# Residue replacements in a minibinder against Synaptopodin 2-like protein

The target was Synaptopodin 2-like protein.

Target sequence, possibly a single domain: MGIGDYVCVTIGGGAPWGFRLQGGKEHKQPLQVTKVRKKSKACRAGLCEGDELISINSKPCSELTHSEAMQLIDGSSETLQILIKR

Starting minibinder sequence: SSKERAIRVIVEMVRQNLEQAAKDRKGAVEQLRGLYVIILLIIKDHGFNEDDMKELRRILRRLIREKIKEHGYSPEIKDVLISLFRQLFFSP

The predicted pose of the binder on its target:
């Protein structure tokens, strides 16, 4: 079933992290990374365009709206731990 | 194999969450409960068999015991860790 690989990405140094998301529960689409800024904290941590977000700081993403996910991400002060499926 | 990679991801997530719980106890219990849900998702997604679960159990037991010894977590956090470990591997 799940052929893709899970990757644990930990981004340090505080916001801004340097990536954008699309999707969310209200769009009936998985949360996915759409852009990773070159030389950003997210880029250096190994986050890639197309990655599907599975959890944010150990909170599962499956029932989050886009804005709820962004609130969790923006609420992270020094580190952002995300699990993605690549 | 994909199951070997999944085990490595699970172990890394557990290690990171245990280190975070040692640094910041606020919300640690909720974060550990969320971690349990994510581990179940990965196990189901990769179709872990009895041997896969046995290997995962062995590795996680050792890791959890090492971190408890290293950080000396509060009784509340230790109880949650033991409970979640039992739920993961020994629930009916």
């Amino acid at each position: 079933m799940g052929i893709g690989d899970y990757v644990c990405v930990t981004i340090g140094g505080g916001a801004p992290w340097g990536f954008r998301l699309q999707g969310g529960k209200e769009h009936k689409q998985p949360l996915q990374v759409t852009k990773v800024r070159k030389k950003s904290k997210a880029c250096r941590a190994g986050l890639c365009e197309g990655d599907e977000l599975i959890s944010i700081n150990s909170k599962p993403c499956s029932e989050l709206t886009h804005s709820e996910a962004m609130q969790l991400i923006d609420g992270s002060s020094e580190t952002l731990q995300i699990l993605i499926k690549r | 194999s994909s199951k070997e990679r999944a085990i490595r991801v699970i172990v890394e997530m557990v290690r990171q969450n245990l280190e975070q719980a040692a640094k910041d106890r606020k919300g640690a219990v909720e974060q550990l409960r969320g971690l349990y849900v994510i581990i179940l998702l990965i196990i189901k997604d990769h179709g872990f068999n009895e041997d896969d679960m046995k290997e995962l159990r062995r590795i996680l037991r050792r890791l959890i015991r090492e971190k408890i010894k290293e950080h000396g977590y509060s009784p509340e956090i230790k109880d949650v860790l033991i409970s979640l470990f039992r739920q993961l591997f020994f629930s009916p």

Nothing was measured experimentally; all structures and effects on binding are computational predictions.

## Step 1: Val9Thr

Val9Thr, in helix 1 of the binder, was computed to be neutral. Val9 packed against target Tyr6, and the similarly shaped threonine kept that contact while adding a hydrogen bond to the Tyr6 backbone. The new bond may only have repaid the cost of removing water from a hydroxyl group. The starting design remained the incumbent, the best design so far.

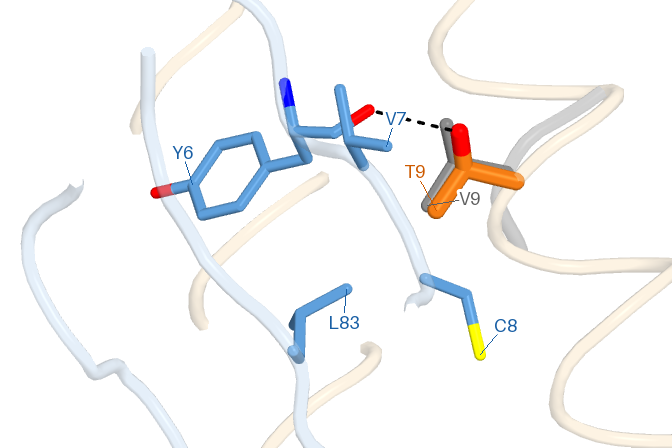
Val9Thr near target Tyr6, Cys8 and Leu83, with the old side chain gray, the new one orange and target residues blue. These views use one predicted model apiece and draw its polar contacts as dashes; the description keeps to bonds found in a majority of the models.

## Step 2: Met13Phe and Asp45Glu

Combining Met13Phe in helix 1 with Asp45Glu in helix 2 was computed to be unfavorable. In the incumbent, Met13 lay against target Cys8 and Leu83, while Asp45 packed against and hydrogen-bonded to target Tyr6 and formed a salt bridge with target Lys85. Both replacements added bulk, but the variant could not be placed reliably, and neither could be blamed individually. Both were discarded.

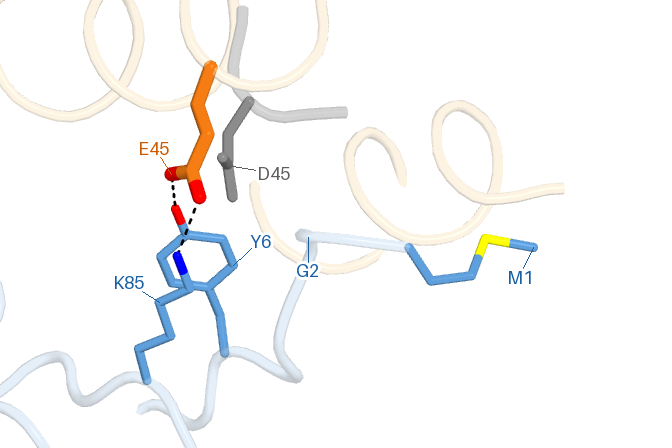
Asp45Glu beside target Tyr6 and Lys85.

## Step 3: Ser2Ala and Gln16Leu

The helix 1 replacements Ser2Ala and Gln16Leu were computed to be favorable, and both entered the incumbent. Position 2 made no lasting target contact with either residue. Gln16 had hydrogen-bonded to target Thr10 and Gln81; leucine gave up those bonds but still packed against Gln81. A nonpolar side chain may suit this strand surface, and both new residues favor helices, although their contributions were not separated.

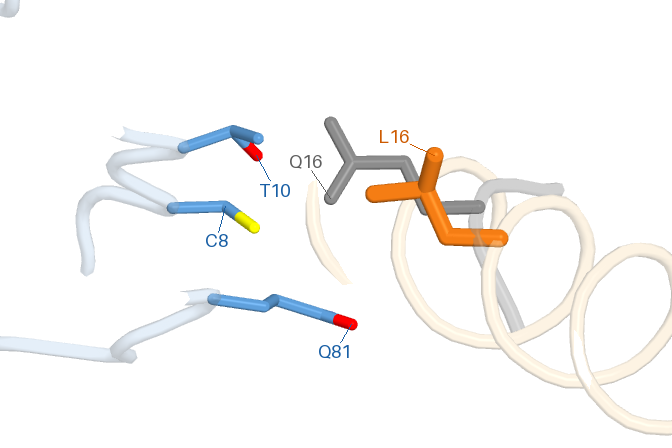
Gln16Leu with target Cys8, Thr10 and Gln81.

## Step 4: Gln31Leu

In helix 2, Gln31Leu was computed to be unfavorable and was dropped. Both side chains only grazed target Asn57 and Ser58, so the contacts did not explain the difference. Possibly an amide was better suited than a hydrocarbon to the edge of this polar loop.

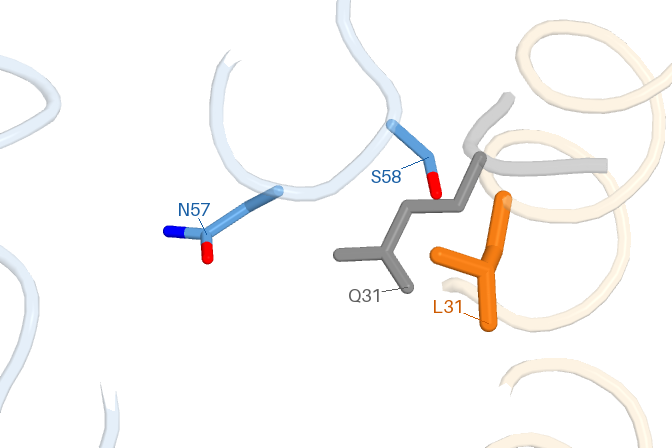
Gln31Leu next to target Asn57 and Ser58.

## Step 5: Asp45Tyr

Asp45Tyr was computed to be strongly unfavorable, and the incumbent stood. The replacement put a large, neutral ring in place of the carboxylate that had engaged target Tyr6 and Lys85. No dependable bound arrangement emerged, so lost charge and added bulk were both plausible causes.

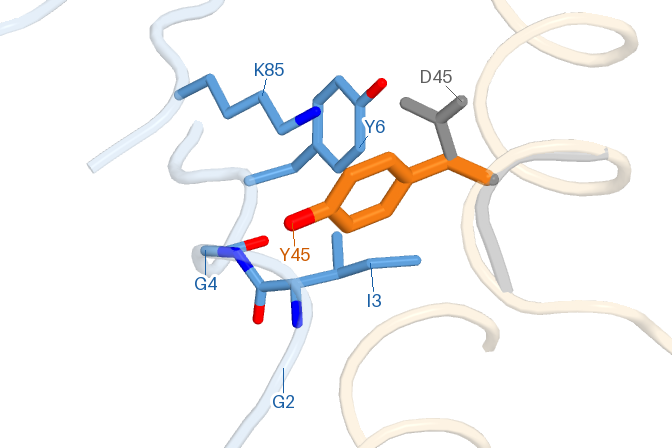
Asp45Tyr laid onto the earlier design's pose, near target Gly4, Tyr6 and Lys85.

## Step 6: Asn17Ser and Ile38Tyr

Together, Asn17Ser in helix 1 and Ile38Tyr in helix 2 were computed to be highly unfavorable and were rejected. Asn17 had hydrogen-bonded to target Ser58, and Ile38 had rested on target Ser55 and Pro60. Serine may have been too short or tyrosine too large, but the variant's position on the target was too uncertain to tell.

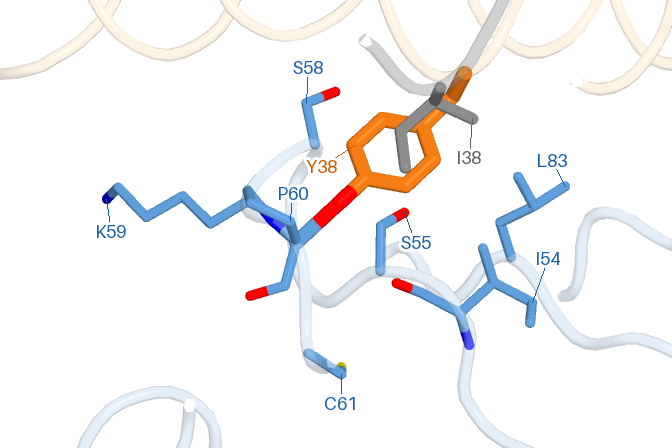
Ile38Tyr among target Ser55, Ser58, Pro60 and Leu83.

## Step 7: Leu16Gln and Asp45Trp

This step paired the reversion Leu16Gln with Asp45Trp and was computed to be strongly unfavorable. It removed both the leucine lying against target Gln81 and the aspartate bonded to target Tyr6 and Lys85, leaving no trustworthy model of the complex. The resemblance to Asp45Tyr suggested that tryptophan contributed, although the reversion may also have mattered. Neither was kept.

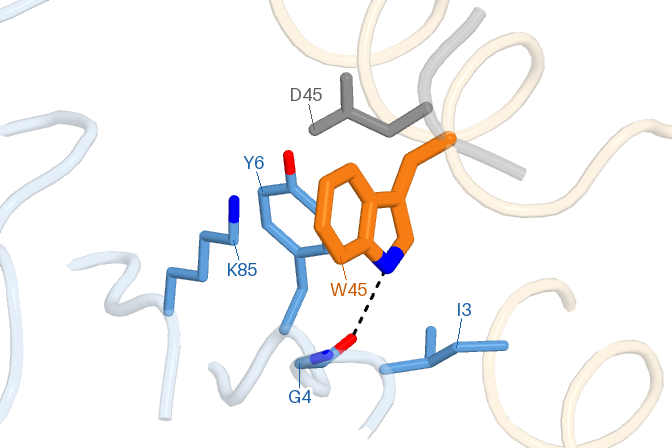
Asp45Trp with target Ile3, Gly4, Tyr6 and Lys85.

## Step 8: Val9Thr and Leu40Lys

Val9Thr with Leu40Lys was computed to be neutral, leaving the incumbent in place. Thr9 again packed against target Tyr6 and hydrogen-bonded to its backbone. Position 40, in helix 2, had no persistent target contact as leucine or lysine, which may explain why a charge was tolerated there.

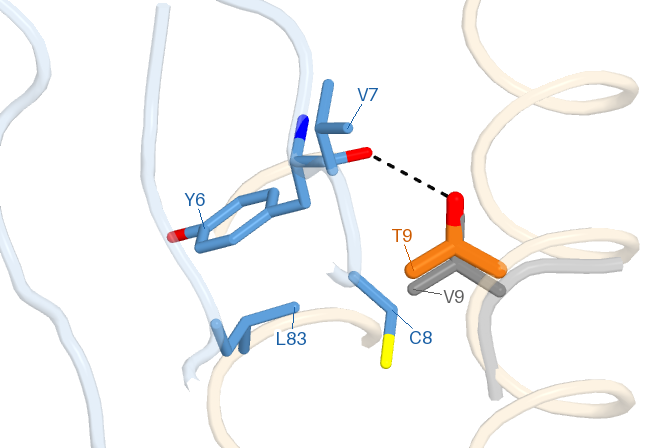
Val9Thr alongside target Tyr6, Val7, Cys8 and Leu83.

## Step 9: Gly34Asn

The helix 2 replacement Gly34Asn was computed to be unfavorable. Gly34 had only brushed target Ser58 and Pro60. Asparagine packed against Pro60, but binder Val37, about one turn along, lost its own contact with that proline. The added side chain may have kept the helix from settling close to the loop, and glycine was retained.

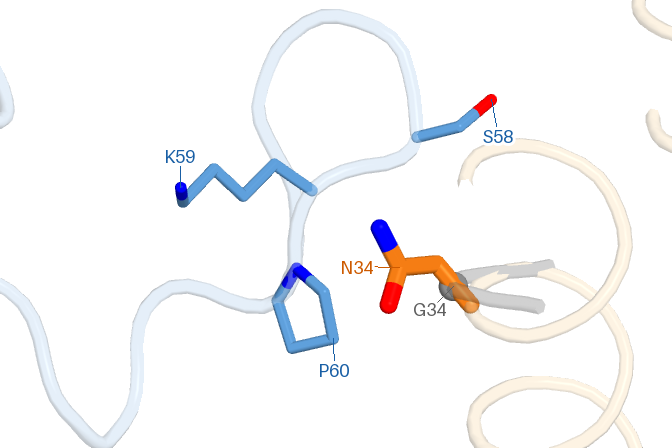
Gly34Asn near target Ser58, Lys59 and Pro60.

## Step 10: Asp45Asn

Asp45Asn was computed to be highly unfavorable and was set aside. Asparagine nearly matches aspartate in size and can form hydrogen bonds, but it cannot make the salt bridge to target Lys85. Although the variant had no reliable placement, so large an effect from so small a change pointed to the negative charge as important.

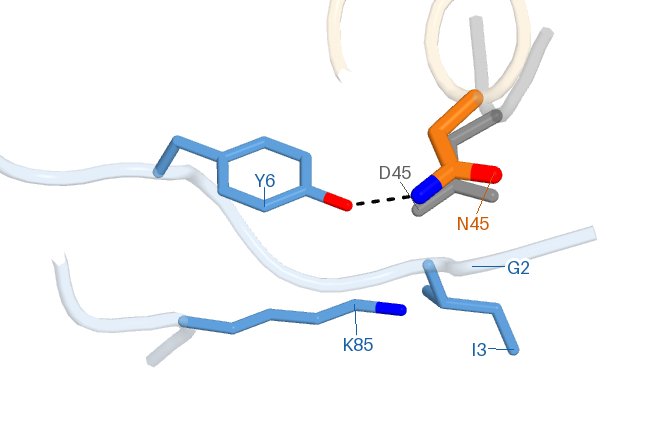
Asp45Asn with target Gly2, Ile3, Tyr6 and Lys85.

## Step 11: Asn17Lys and Leu35Met

The double replacement Asn17Lys and Leu35Met was computed to be strongly unfavorable. Both positions lay by target Ser58 in the incumbent, where Asn17 formed a hydrogen bond and Leu35, from helix 2, made marginal contact. Longer side chains may have crowded this loop, but the bound geometry was unresolved and neither change was tested alone. The incumbent was unchanged.

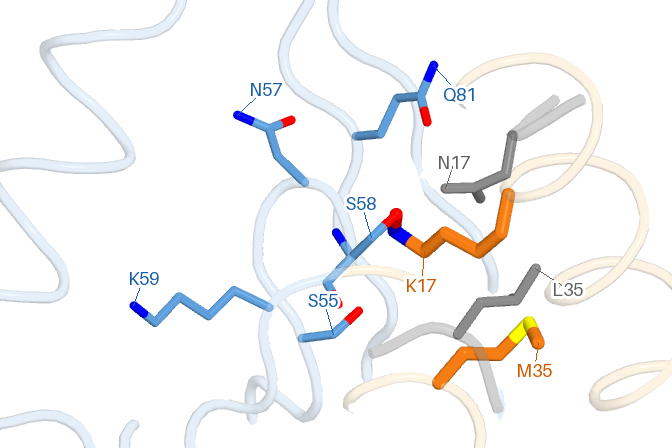
Asn17Lys and Leu35Met near target Asn57, Ser58, Lys59 and Gln81.

## Step 12: Asp45Glu

On its own, Asp45Glu was computed to be unfavorable, and aspartate stayed. Glutamate preserved the interactions with target Tyr6 and Lys85 and added packing against target Ile3, but binder Val37 lost contact with target Pro60. The retained charge probably made this setback milder than that of Asp45Asn, while the extra methylene may have displaced helix 2.

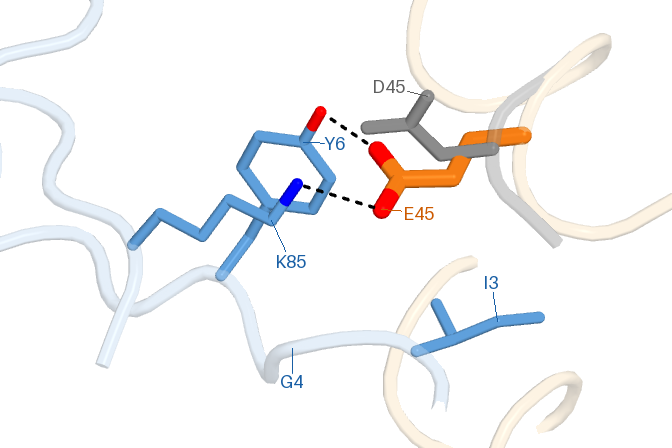
Asp45Glu among target Ile3, Gly4, Tyr6 and Lys85.

## Step 13: Ile43Val

Ile43Val, in helix 2, was computed to be strongly favorable and gave a new incumbent. Neither residue made steady contact with the target, yet the interface changed elsewhere. Binder Gln31 gained packing against target Asn57 and a backbone hydrogen bond to target Ser58, and binder Ile38 also came to rest on Ser58.

In exchange, binder Met13 lost its packing with target Leu83, binder Asn17 its hydrogen bond to target Ser58, and binder Val37 its contact with target Pro60. Trimming one methyl group may have let the binder repack and sit better against this loop, an indirect effect that the contacts could not establish.

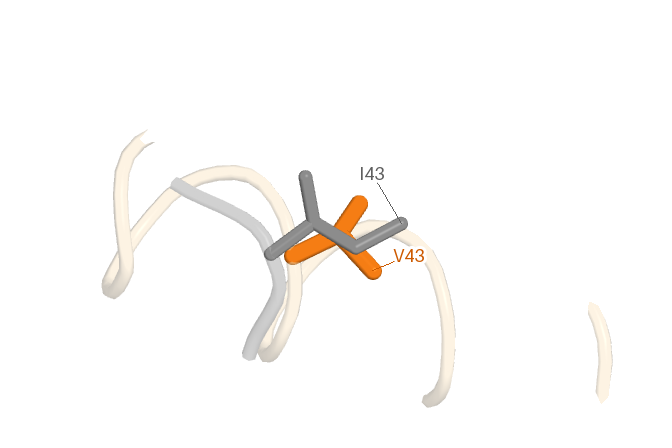
Ile43Val, with no target residue close enough to be drawn.

## Step 14: Ile38Gln and Leu41Asp

Introducing Ile38Gln and Leu41Asp into helix 2 was computed to be highly unfavorable. Ile38 had packed against target Ser55, Ser58 and Pro60, while Leu41 lightly touched target Tyr6 and Pro60. The variant yielded no convincing complex and was discarded. Polar and charged groups were probably costly to bury against the proline and its surroundings.

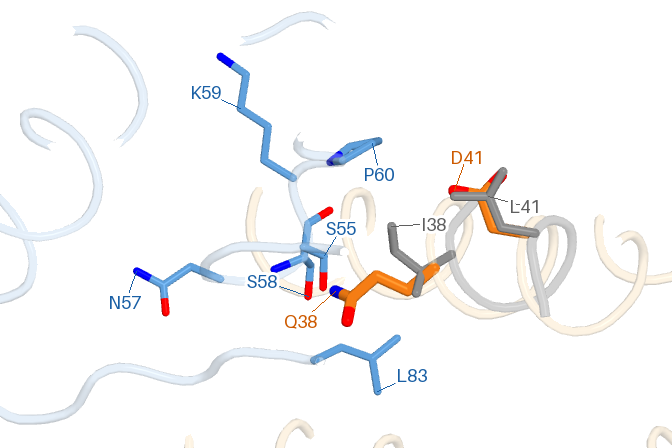
Ile38Gln and Leu41Asp laid onto the earlier design's pose, near target Ser55, Ser58 and Pro60.

## Step 15: His46Arg

His46Arg, in helix 2, was computed to be favorable and was carried forward. Arginine kept the packing that histidine had made against target Tyr6 and added a hydrogen bond to the backbone of target Gly4. Binder Arg5 also gained packing against target Asp5. The benefit of the longer reach apparently outweighed any repulsion from target Lys85, whose positive charge lay nearby.

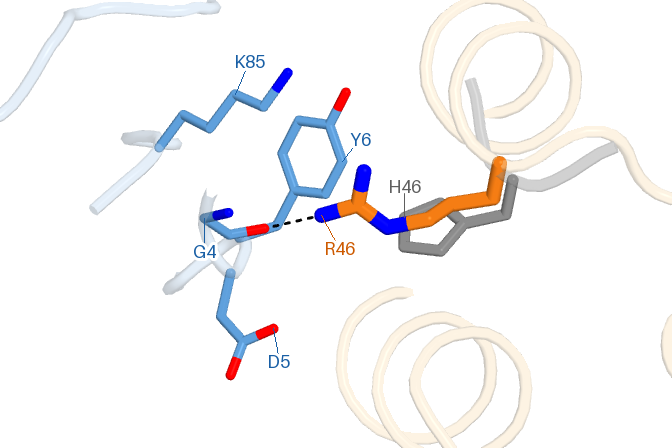
His46Arg with target Gly4, Asp5, Tyr6 and Lys85.

## Step 16: Ile38Thr and Leu41Ile

Ile38Thr combined with Leu41Ile was computed to be strongly unfavorable and was not adopted. Thr38 only skimmed target Ser55, Ser58 and Pro60, where isoleucine had packed, and position 41 remained marginal. Binder Gln31 lost its contacts with target Asn57 and Ser58, and a salt bridge from binder loop residue Arg25 to target Glu78 disappeared. Binder Met13 and Asn17 regained their contacts with target Leu83 and Ser58, respectively, without compensating. Reduced nonpolar bulk at position 38 was a likely cause, though it was not isolated.

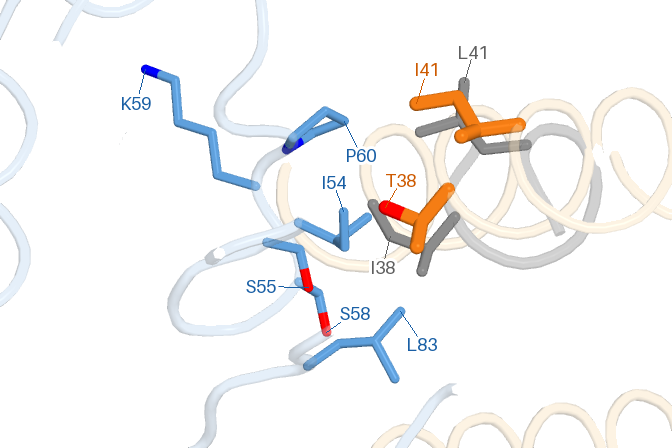
Ile38Thr and Leu41Ile near target Ile54, Ser55, Ser58, Pro60 and Leu83.

## Step 17: Met13Leu and Ile42Val

The pair Met13Leu and Ile42Val was computed to make no appreciable difference, so the incumbent was kept. Leu13 packed against target Cys8 and Gln81, which methionine by then scarcely reached. In helix 2, the shorter Val42 held on to target Tyr6 but lost the contact that Ile42 had made with target Leu83.

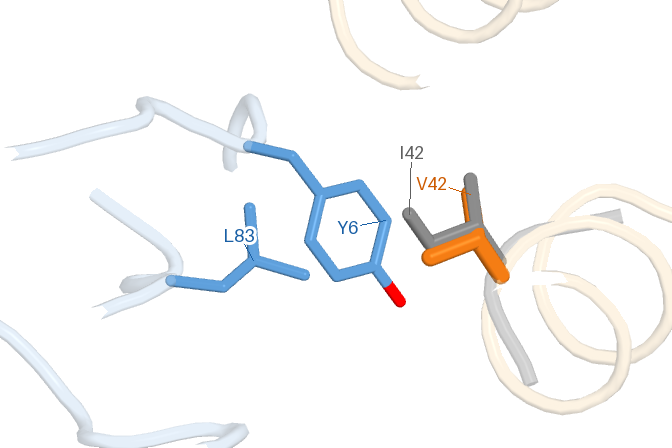
Ile42Val beside target Tyr6 and Leu83.

## Step 18: Ile42Val

Alone, Ile42Val was also computed to be neutral and did not displace the incumbent. Valine again kept target Tyr6 and lost target Leu83. That contact therefore seemed dispensable, and comparison with the preceding step suggested that the extra packing of Leu13 had added little.

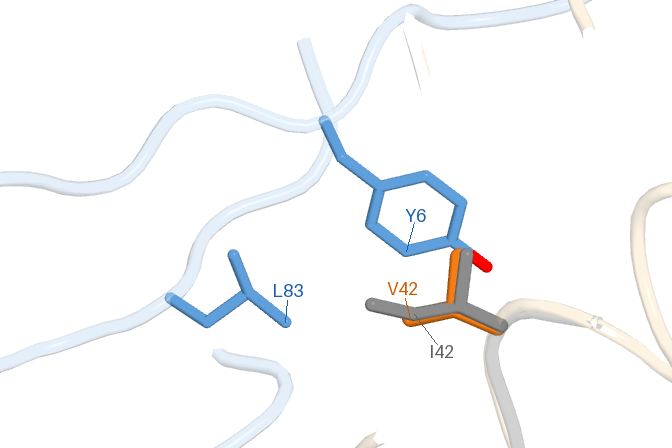
Ile42Val with target Tyr6 and Leu83.

## The final design and what the predictions favor

The best design was the incumbent from step 15, carrying Ser2Ala, Gln16Leu, Ile43Val and His46Arg. Together these replacements were computed to be strongly favorable relative to the start, and the interface was predicted with confidence.

Final sequence: SAKERAIRVIVEMVRLNLEQAAKDRKGAVEQLRGLYVIILLIVKDRGFNEDDMKELRRILRRLIREKIKEHGYSPEIKDVLISLFRQLFFSP

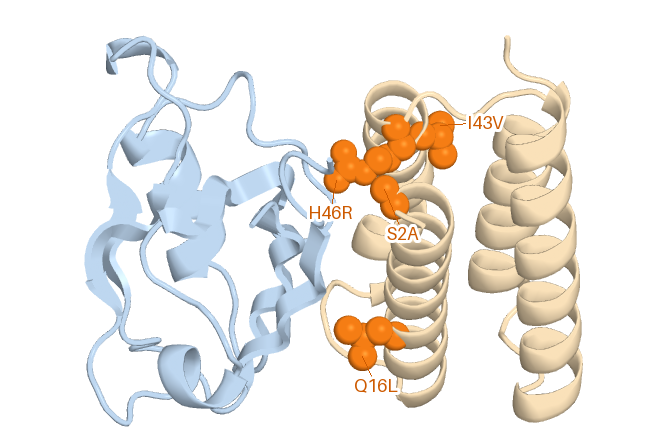
The whole final complex, with the target pale blue, the binder pale orange and side chains that differ from the start as orange spheres.

The predictions favor a binder that surrounds target Tyr6, with aliphatic side chains at position 42, valine or threonine at 9, arginine at 46 and, above all, a short acidic residue at 45 that also pairs with target Lys85. At the target surface from Ser55 to Pro60, they favor isoleucine at binder position 38, glycine at 34 and glutamine at 31. Binder Leu16 against target Thr10 and Gln81, a hydrogen bond from binder Asn17 to Gln81, and salt bridges from binder Arg5 and Arg25 to target Asp5 and Glu78 completed the modelled interface. Away from direct contact, valine was preferred to isoleucine at binder position 43.

In the binder, the predictions argue against neutralizing or lengthening Asp45, and against asparagine at 34 or leucine at 31. They also discourage aromatic or polar residues at 38 and serine or lysine at 17, although those replacements were only tested alongside others.